The starting design is an antibody Fv set against a YlmC/YmxH family sporulation protein from Clostridia, with its heavy chain (HC) supplying most of the interface and its light chain (LC) the rest. The structures and binding outcomes described here all come from computational prediction, not from measurement.

Target sequence: MRLMELKGKEIINIYDGSRLGTLGEGDLIINVETGEIEALVLPGSRGLLSIWGRRQELVIPWEAVHKVGSEVITIDLGPP

Starting Fv: VH: QVQLQQPGAELVMPGASVKLSCKASGYTSRVSSYHWVKQRPGEGLEWIGEIHSSLGLVNDNQKFKGKATLTVDKSSSTAYMQLSSLTSEDSAVYYCARQQFIPGNNYYEWYWGQGTSVTVSS VL: DIQMTQSPSSLSASLGGKVTITCKASQDIDNYLAWYQHKPGKGPRLLIHYADDLEPGIPSRFSGSGSGRDYSFSISNLEPVDIATYYCLQYYDGYTFGAGTKLELK

In silico complex, binder last:
């Protein structure tokens, strides 16, 4: 899977059904020693607190990702 | 809601180290950070740094580099700050806070501990 | 590093009155500014974020305003429970508290 394909997918929180947009405005944290993805980094959702970027970013651990589908990425941000 | 438990006081010797704890109980979100704040007697609040609660990623104030080391124990929901090479300048109240993302309304909530009073004896 | 200049350092005001506290940033912080209340023996309490957005449960007699480098915080209809030290906090780049303003009632 190419990075641009991943970034184009809609991100859905299955805990409440909310749509958080796409990763295209966000970032990834990658472990350079293993090559594994450690986190998704999304702009904050509190209105436009991250208007110019990543000031109130959501750093979502990769373990919260349930599925990378063809059109969507599902995550679970509910209680553990 | 989240409650943060900090020890009330620590009495330590100059030159030693101390490790302060901040234990979270209640609902804890997977997207959260712990923050540490210092207040010397009669002085204002000073931000020390933050650490991601599950990833352990640190963003800290350069002023405290070498003085404060932040860690987290994900399994116990406990954040730690170690202060090294203690001097009288380190005598202060140290607050922890937990900033966590709340699904639904999609905003952050902040929870604060009551602080730990660190006294470096002469 | 972004510096915050908060004034005044202390205030004395009467019940039912109004006070205003200011913070000036060393650069444009694009409204990434919070106001905190701090009482001895308790943790700080967030009142306002993003310059003027009141936190849930905070009375409307608290207000914030400003933009760019210059920000203001006001308390109207002062009550005894408002005795505290108040801090601004910039969160545009890192985190920096102002020096604080101690509020006392006459």
């Amino acid at each position: 899977m190419r990075l641009m394909e991943l970034k184009g997918k809609e991100i859905i929180n299955i805990y409440d059904g909310s749509r958080l947009g796409t990763l295209g405005e966000g970032d990834l944290i990658i472990n350079v020693e293993t090559g594994e993805i450690e986190a998704l980094v999304l702009p904050g959702s509190r209105g436009l607190l991250s208007i110019w970027g990543r000031r109130q970013e959501l750093v979502i651990p990769w373990e919260a990702v349930h599925k990378v589908g063809s059109e969507v990425i599902t995550i679970d941000l509910g209680p553990p | 809601q989240v409650q943060l438990q900090q020890p009330g006081a620590e009495l330590v010797m100059p030159g030693a180290s101390v490790k302060l704890s901040c234990k979270a109980s209640g609902y804890t979100s997977r997207v959260s950070s712990y923050h540490w704040v210092k207040q010397r007697p009669g002085e204002g609040l000073e931000w020390i740094g933050e650490i991601h609660s599950s990833l352990g990623l640190v963003n800290d104030n350069q002023k405290f580099k070498g003085k404060a080391t932040l860690t987290v124990d994900k399994s116990s929901s406990t954040a730690y700050m170690q202060l090294s090479s203690l001097t009288s300048e380190d005598s202060a109240v140290y607050y922890c806070a937990r900033q966590q993302f709340i699904p639904g309304n999609n905003y952050y909530e902040w929870y604060w501990g009551q602080g730990t009073s660190v006294t470096v004896s002469s | 590093d972004i510096q915050m200049t908060q004034s005044p350092s202390s205030l004395s005001a009467s019940l039912g009155g109004k006070v205003t506290i200011t913070c000036k940033a060393s650069q444009d912080i694009d409204n990434y500014l919070a106001w905190y209340q701090h009482k001895p023996g308790k943790g700080p309490r967030l009142l306002i974020h993003y310059a003027d957005d009141l936190e849930p449960g905070i009375p409307s007699r608290f207000s914030g305003s400003g933009s760019g480098r210059d920000y203001s915080f006001s308390i109207s209809n002062l009550e005894p429970v408002d005795i505290a030290t108040y801090y601004c906090l910039q969160y545009y780049d890192g985190y920096t508290f102002g020096a604080g303003t101690k509020l006392e009632l006459k």

Numbering is sequential along each chain; binder residues carry HC or LC, and unprefixed residues are the target's. HC Val31, HC His52 and HC Leu55 lie along the strand from Leu58 to Pro61, while HC Phe101 and HC Pro103 in CDR-H3 meet Leu77. HC Lys74 forms a salt bridge with Glu63. The light chain reaches Ile51 and Trp52 in a short helix, and the loop after it.

With HC Phe101Pro/LC Tyr50Ile, predicted affinity is essentially unchanged. The proline gives up the phenyl ring's contacts with Leu58 and Leu77, and the isoleucine in CDR-L2 only grazes Arg46 where the tyrosine lay against Ile51. The Fv resettles, and new CDR-H1 contacts, including a hydrogen bond from HC Ser29 to the Leu77 backbone, may compensate. The starting design remains the baseline.

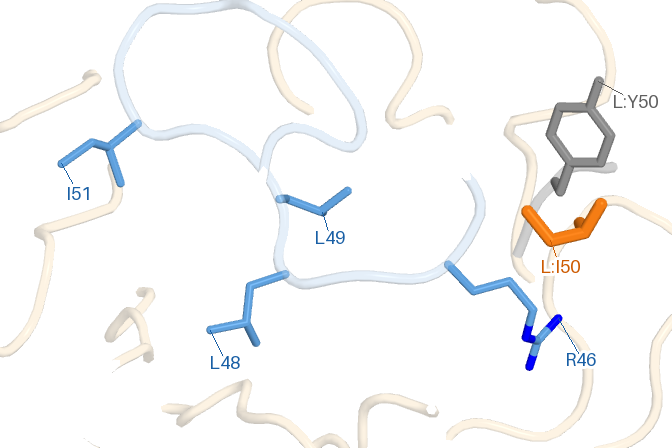
LC Tyr50Ile is shown near Arg46 and Ile51, with the old side chain gray, the new one orange and target residues blue. Here and below, any dashes link polar atoms that lie close in one sampled model; the description keeps to bonds found in a majority of the models.

HC Gln99Ala/Tyr108Val, in CDR-H3, is predicted to be helpful. The glutamine's hydrogen bond to Gln56 goes, as does the tyrosine's to the Glu57 backbone. Instead, the Fv repositions so that the valine nestles among Leu48, Leu49 and Ile51, with the alanine just reaching Ile51. Covering these greasy helix residues plausibly repays the lost polar contacts, though the two mutations cannot be judged separately. This variant becomes the baseline.

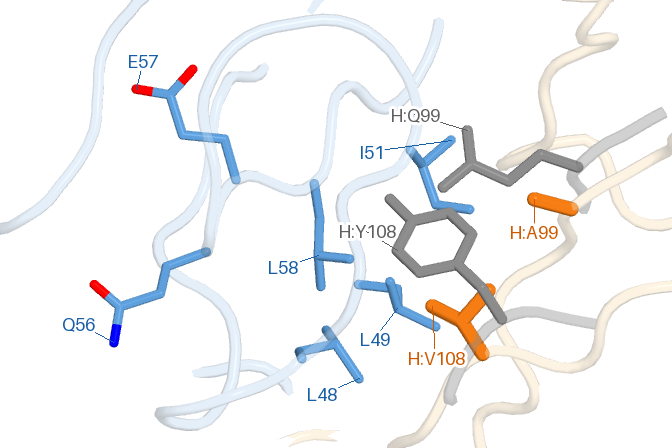
HC Gln99Ala/Tyr108Val is shown with Leu48, Leu49, Ile51 and Gln56 to Leu58.

The modelled interface deteriorates with HC Tyr27Gln/Phe101Asn. In CDR-H1, the tyrosine rests on Pro79 and hydrogen-bonds to the Leu77 backbone, whereas glutamine finds no lasting partner. The phenylalanine now sits among Leu20, Leu48, Leu58 and Leu77, a patch that a small, polar asparagine only skims. That ring may matter more than it did in the starting orientation, or the tyrosine may account for the loss. Neither mutation is kept.

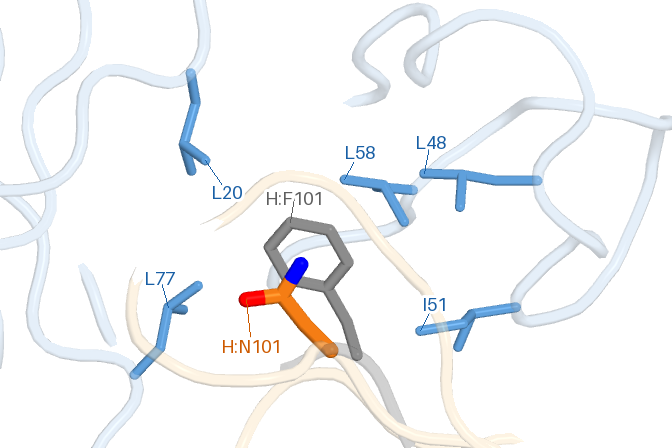
HC Phe101Asn is drawn among Leu20, Leu48, Ile51, Leu58 and Leu77.

For HC Ser33Tyr/Gly104Ser/Asn106Tyr, predicted affinity rises. Two polar side chains that hardly reached the target become rings: HC Tyr33 lies against Trp52, and HC Tyr106 covers Leu20 and Leu48. HC Ser104 keeps the glycine's backbone hydrogen bond to Asp16 and adds one to Ser18. As the Fv adjusts, Trp52 exchanges its CDR-H2 neighbours for HC Val31 and HC Phe101. Extra hydrophobic burial is a likely explanation, and all three mutations enter the baseline.

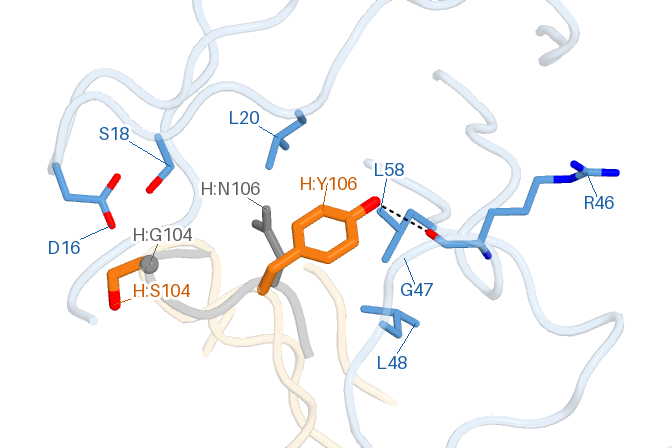
HC Gly104Ser/Asn106Tyr appears beside Asp16, Ser18, Leu20 and Leu48.

HC Phe101Tyr/Pro103Tyr/Ser104Asp is strongly disfavored by the calculation. HC Tyr101 retains Leu58 and Leu77 but loses Leu20, Leu48 and Trp52, perhaps because its hydroxyl suits that nonpolar site poorly. HC Tyr103 reaches beyond the proline's footprint to Tyr15 and Gly78. HC Asp104 loses the backbone hydrogen bonds and brings a negative charge close to Asp16, where repulsion probably adds to the damage. The baseline stands.

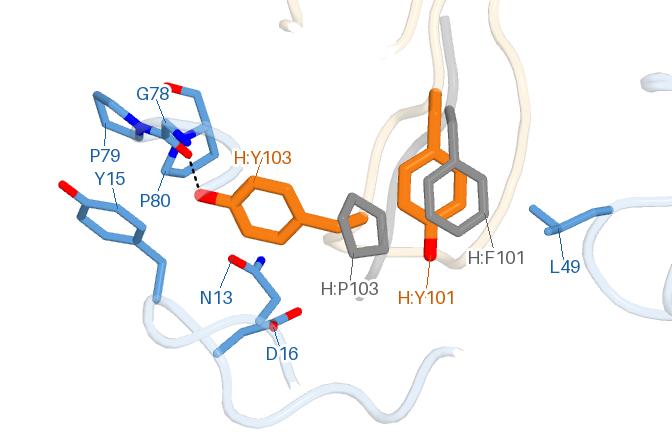
HC Phe101Tyr/Pro103Tyr is shown with Asn13, Tyr15, Asp16 and Gly78 to Pro80.

HC Ile102Leu/Ser104Thr is predicted to be harmless but no improvement. The leucine lets go of Pro80, and the threonine hydrogen-bonds to Asp16 in place of the serine's backbone bonds to Asp16 and Ser18. This part of CDR-H3 seems to tolerate conservative, uncharged replacements, but they are not carried forward.

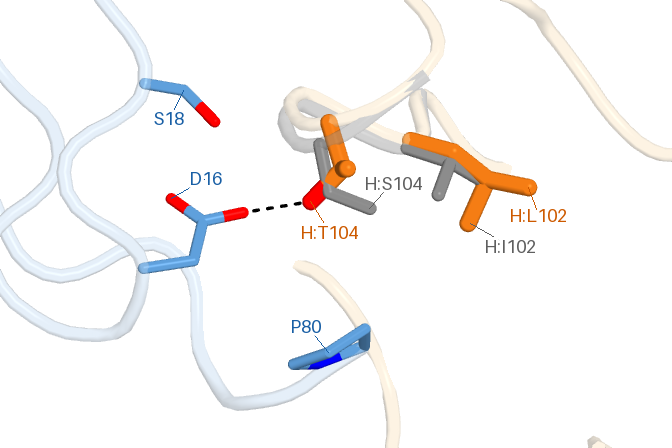
HC Ile102Leu/Ser104Thr is drawn with Asp16, Ser18 and Pro80.

Predicted affinity falls with HC Val31Ser/Pro103Thr. The valine fits between Trp52, Leu58, Val59, Ile60 and Leu77; serine bonds to the Val59 backbone but keeps only Leu77 as a packing partner. The threonine trades the proline's Leu77 contact for Leu20 and hydrogen bonds to Asn13 and Asp16, while HC Phe101 slips off Leu20 and Leu77. The added hydrogen bonds apparently cannot replace the nonpolar fit, and the variant is dropped.

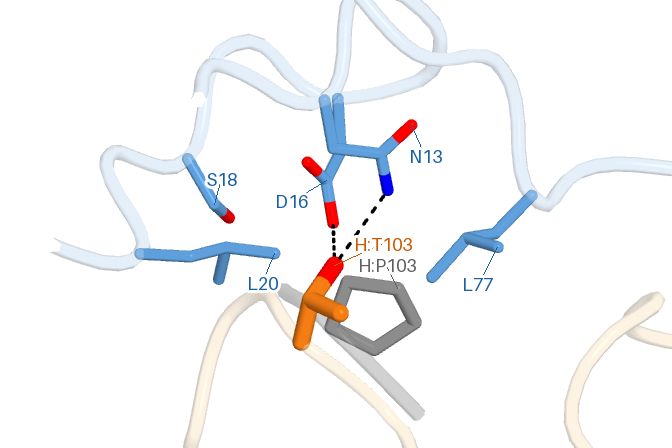
HC Pro103Thr appears with Asn13, Asp16, Ser18, Leu20 and Leu77.

HC Leu55Arg/Ile102Asp is predicted to be very harmful. In the baseline, the leucine leans on Pro61 and the isoleucine on Pro80, and charged groups would be poor partners for those nonpolar rings. However, the variant cannot be placed reliably on the target, so there are no new contacts to test that explanation. The baseline is unchanged.

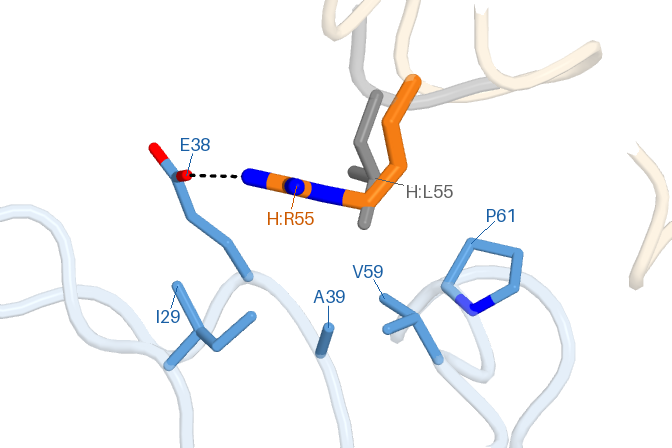
HC Leu55Arg is shown with Ile29, Glu38, Ala39, Val59 and Pro61.

The calculation disfavors HC Arg30Lys/Tyr33Asn/Tyr106Gly. Lysine preserves the charge and the Ala64 contact, but the hydrogen bonds to the Asp76 and Leu77 backbone disappear. Asparagine leaves Trp52 for Ile51, and glycine has no side chain to cover Leu20 and Leu48. The Fv moves, and HC Val31 and HC Phe101 also lose Trp52. Removing two rings probably leaves hydrophobic surface exposed, and the variant is set aside.

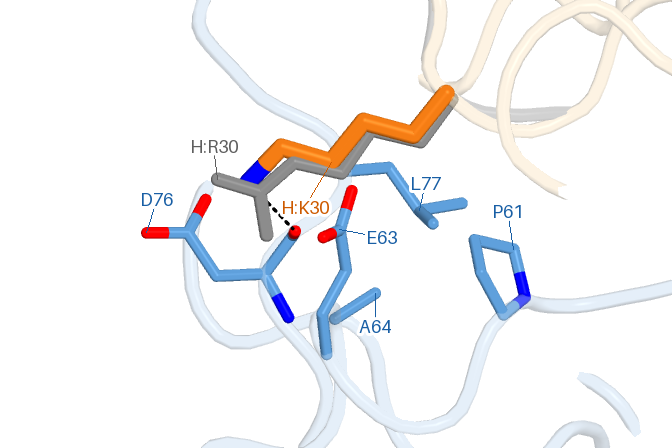
HC Arg30Lys is drawn near Pro61, Ala64, Asp76 and Leu77.

With LC His49Asn/Asp93Tyr, the modelled interface deteriorates. The framework histidine lies against Leu49 and Ser50 and hydrogen-bonds to the Leu49 backbone, while the smaller asparagine merely brushes Gly47. In CDR-L3, the aspartate has no stable contact and the tyrosine scarcely reaches Arg55. A looser hold on the helix seems the likelier cause, and both original residues stay.

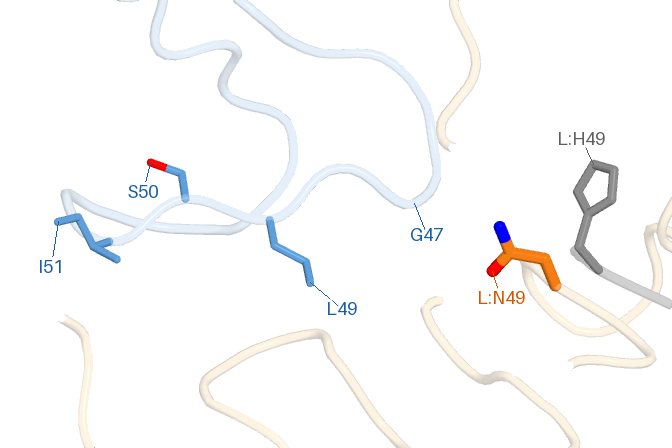
LC His49Asn appears beside Gly47, Leu49, Ser50 and Ile51.

With LC Tyr50Phe/Tyr91Arg, the modelled interface improves. LC Tyr50 has no persistent contact in this baseline, but phenylalanine, lacking the hydroxyl, settles against Ser50. LC Arg91 replaces the tyrosine's packing against Ile51 and Gly53 with a hydrogen bond to the Ile51 backbone, and keeps the main-chain pairing with Arg54. Carbonyls exposed at the end of a helix make good partners for such a donor, which may contribute. HC Trp110 also gains Trp52 as HC Val31 and HC Phe101 release it, and LC Tyr32 gains Leu49 and Ser50. Both mutations join the baseline.

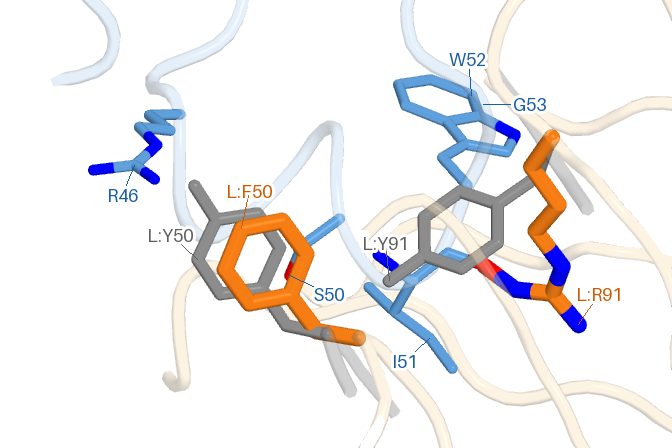
LC Tyr50Phe/Tyr91Arg is shown with Arg46 and Ser50 to Gly53.

HC Tyr27Ile/LC Glu55Leu makes predicted affinity fall steeply. Isoleucine still touches Pro80, but it loses Pro79 and has no hydroxyl to offer the Leu77 backbone. The glutamate has only a glancing contact with Ile51, and leucine holds none. Hydrogen bonds to Gln56 and to the Ser45 and Ile51 backbone vanish elsewhere, suggesting a disturbance well beyond the mutated sites. Neither mutation is retained.

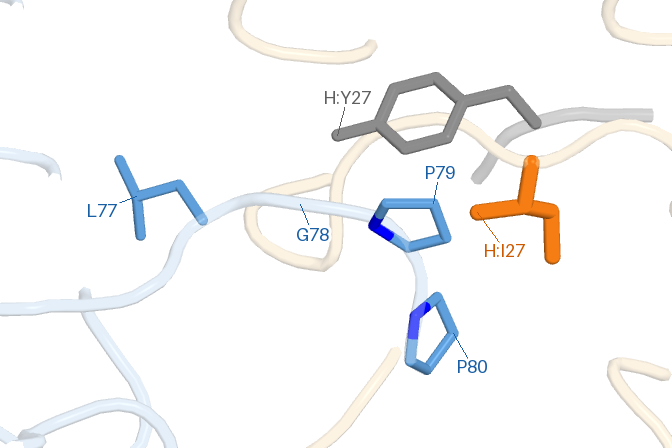
HC Tyr27Ile is drawn alongside Leu77 to Pro80.

The calculation heavily disfavors HC Arg30Tyr/Tyr33Asn. The new tyrosine spreads over Pro61, Glu63, Ala64 and Leu77 but lacks the arginine's bond to the Asp76 backbone. The asparagine again bonds to the Ile51 backbone, this time staying in touch with Trp52. The local contacts alone do not explain so large a loss; the Fv also reorients, parting HC Glu50 from Gln56 and HC Tyr106 from Ser45, which may matter more. The baseline holds.

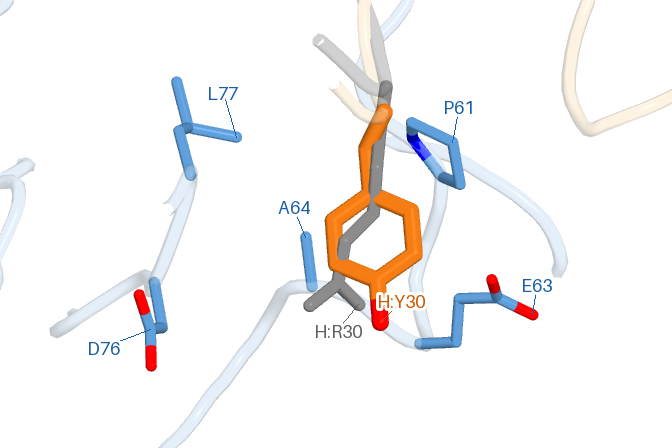
HC Arg30Tyr appears among Pro61, Glu63, Ala64, Asp76 and Leu77.

HC Tyr33Leu/LC Phe50Pro is predicted to be severely harmful. The leucine contacts Leu49 and Ile51 instead of Trp52, and the proline gives up Ser50. The Fv is displaced and loses hydrogen bonds to Gln56, Ser45 and Ile51. Hydrophobicity alone may not substitute for the HC Tyr33 ring, although the proline could equally be responsible. This variant is discarded.

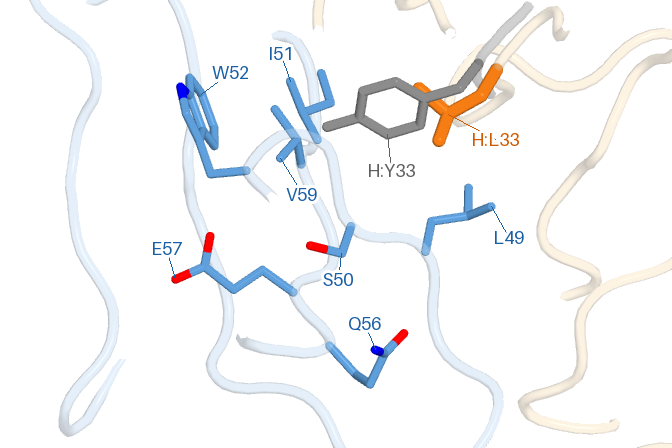
HC Tyr33Leu is shown with Leu49 to Trp52 and Gln56.

For HC Leu55His/HC Tyr107Leu/LC Tyr32Arg, predicted affinity falls sharply. In the baseline, HC Leu55 covers Pro61, HC Tyr107 covers Ile51, and LC Tyr32 lies across Leu49, Ser50 and Arg54. An arginine beside Arg54 could be repelled, but no dependable model of this complex emerges, so the cause stays uncertain. None of the three is adopted.

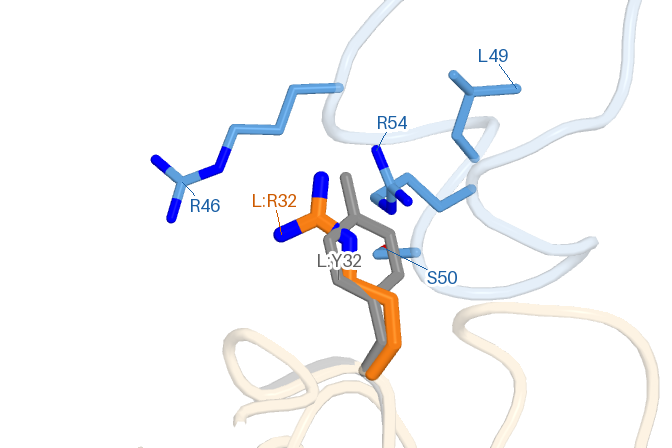
LC Tyr32Arg is overlaid on the baseline's pose beside Arg46, Leu49, Ser50 and Arg54.

The best design overall therefore carries HC Ser33Tyr/Gln99Ala/Gly104Ser/Asn106Tyr/Tyr108Val and LC Tyr50Phe/Tyr91Arg. The calculation favors it greatly over the start, and its interface is predicted with confidence.

Final Fv: VH: QVQLQQPGAELVMPGASVKLSCKASGYTSRVSYYHWVKQRPGEGLEWIGEIHSSLGLVNDNQKFKGKATLTVDKSSSTAYMQLSSLTSEDSAVYYCARAQFIPSNYYVEWYWGQGTSVTVSS VL: DIQMTQSPSSLSASLGGKVTITCKASQDIDNYLAWYQHKPGKGPRLLIHFADDLEPGIPSRFSGSGSGRDYSFSISNLEPVDIATYYCLQRYDGYTFGAGTKLELK

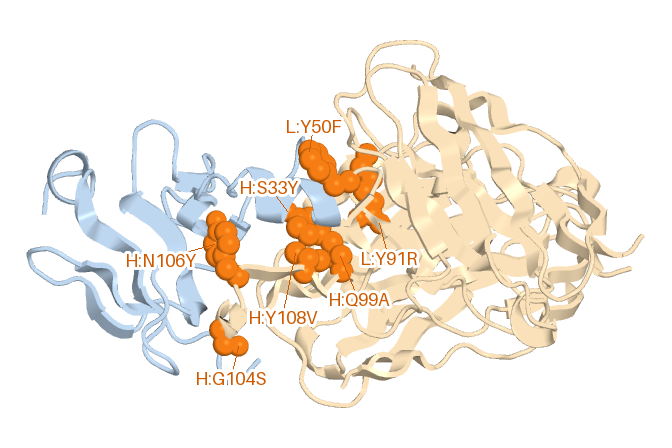
The whole final complex shows the target in pale blue and the binder in pale orange, with side chains that differ from the start as orange spheres.

Because the mutations come in groups, the role of each is an inference, but the predictions favor a binder that encloses the helix from Leu48 to Trp52. That means a compact hydrophobe at HC Val108 and rings at HC Tyr33, HC Tyr106, HC Tyr107 and HC Trp110. LC Tyr32, LC His49 and LC Phe50 add rings around Ser50, and LC Arg91 offers a donor to the helix backbone. Beside the helix, they favor nonpolar side chains at HC Val31 and HC Phe101 for the leucine-rich patch, and at HC Leu55 for Pro61. HC Tyr27 and HC Arg30 hold the target's tail through hydrogen bonds to its backbone, and a small neutral residue such as HC Ser104 suits Asp16.

The predictions disfavor variants that put an acid next to Asp16, place charges against Pro61 and Pro80, or strip rings from around the helix. They also argue against exchanging well-packed side chains for small polar ones, even where the exchange adds hydrogen bonds.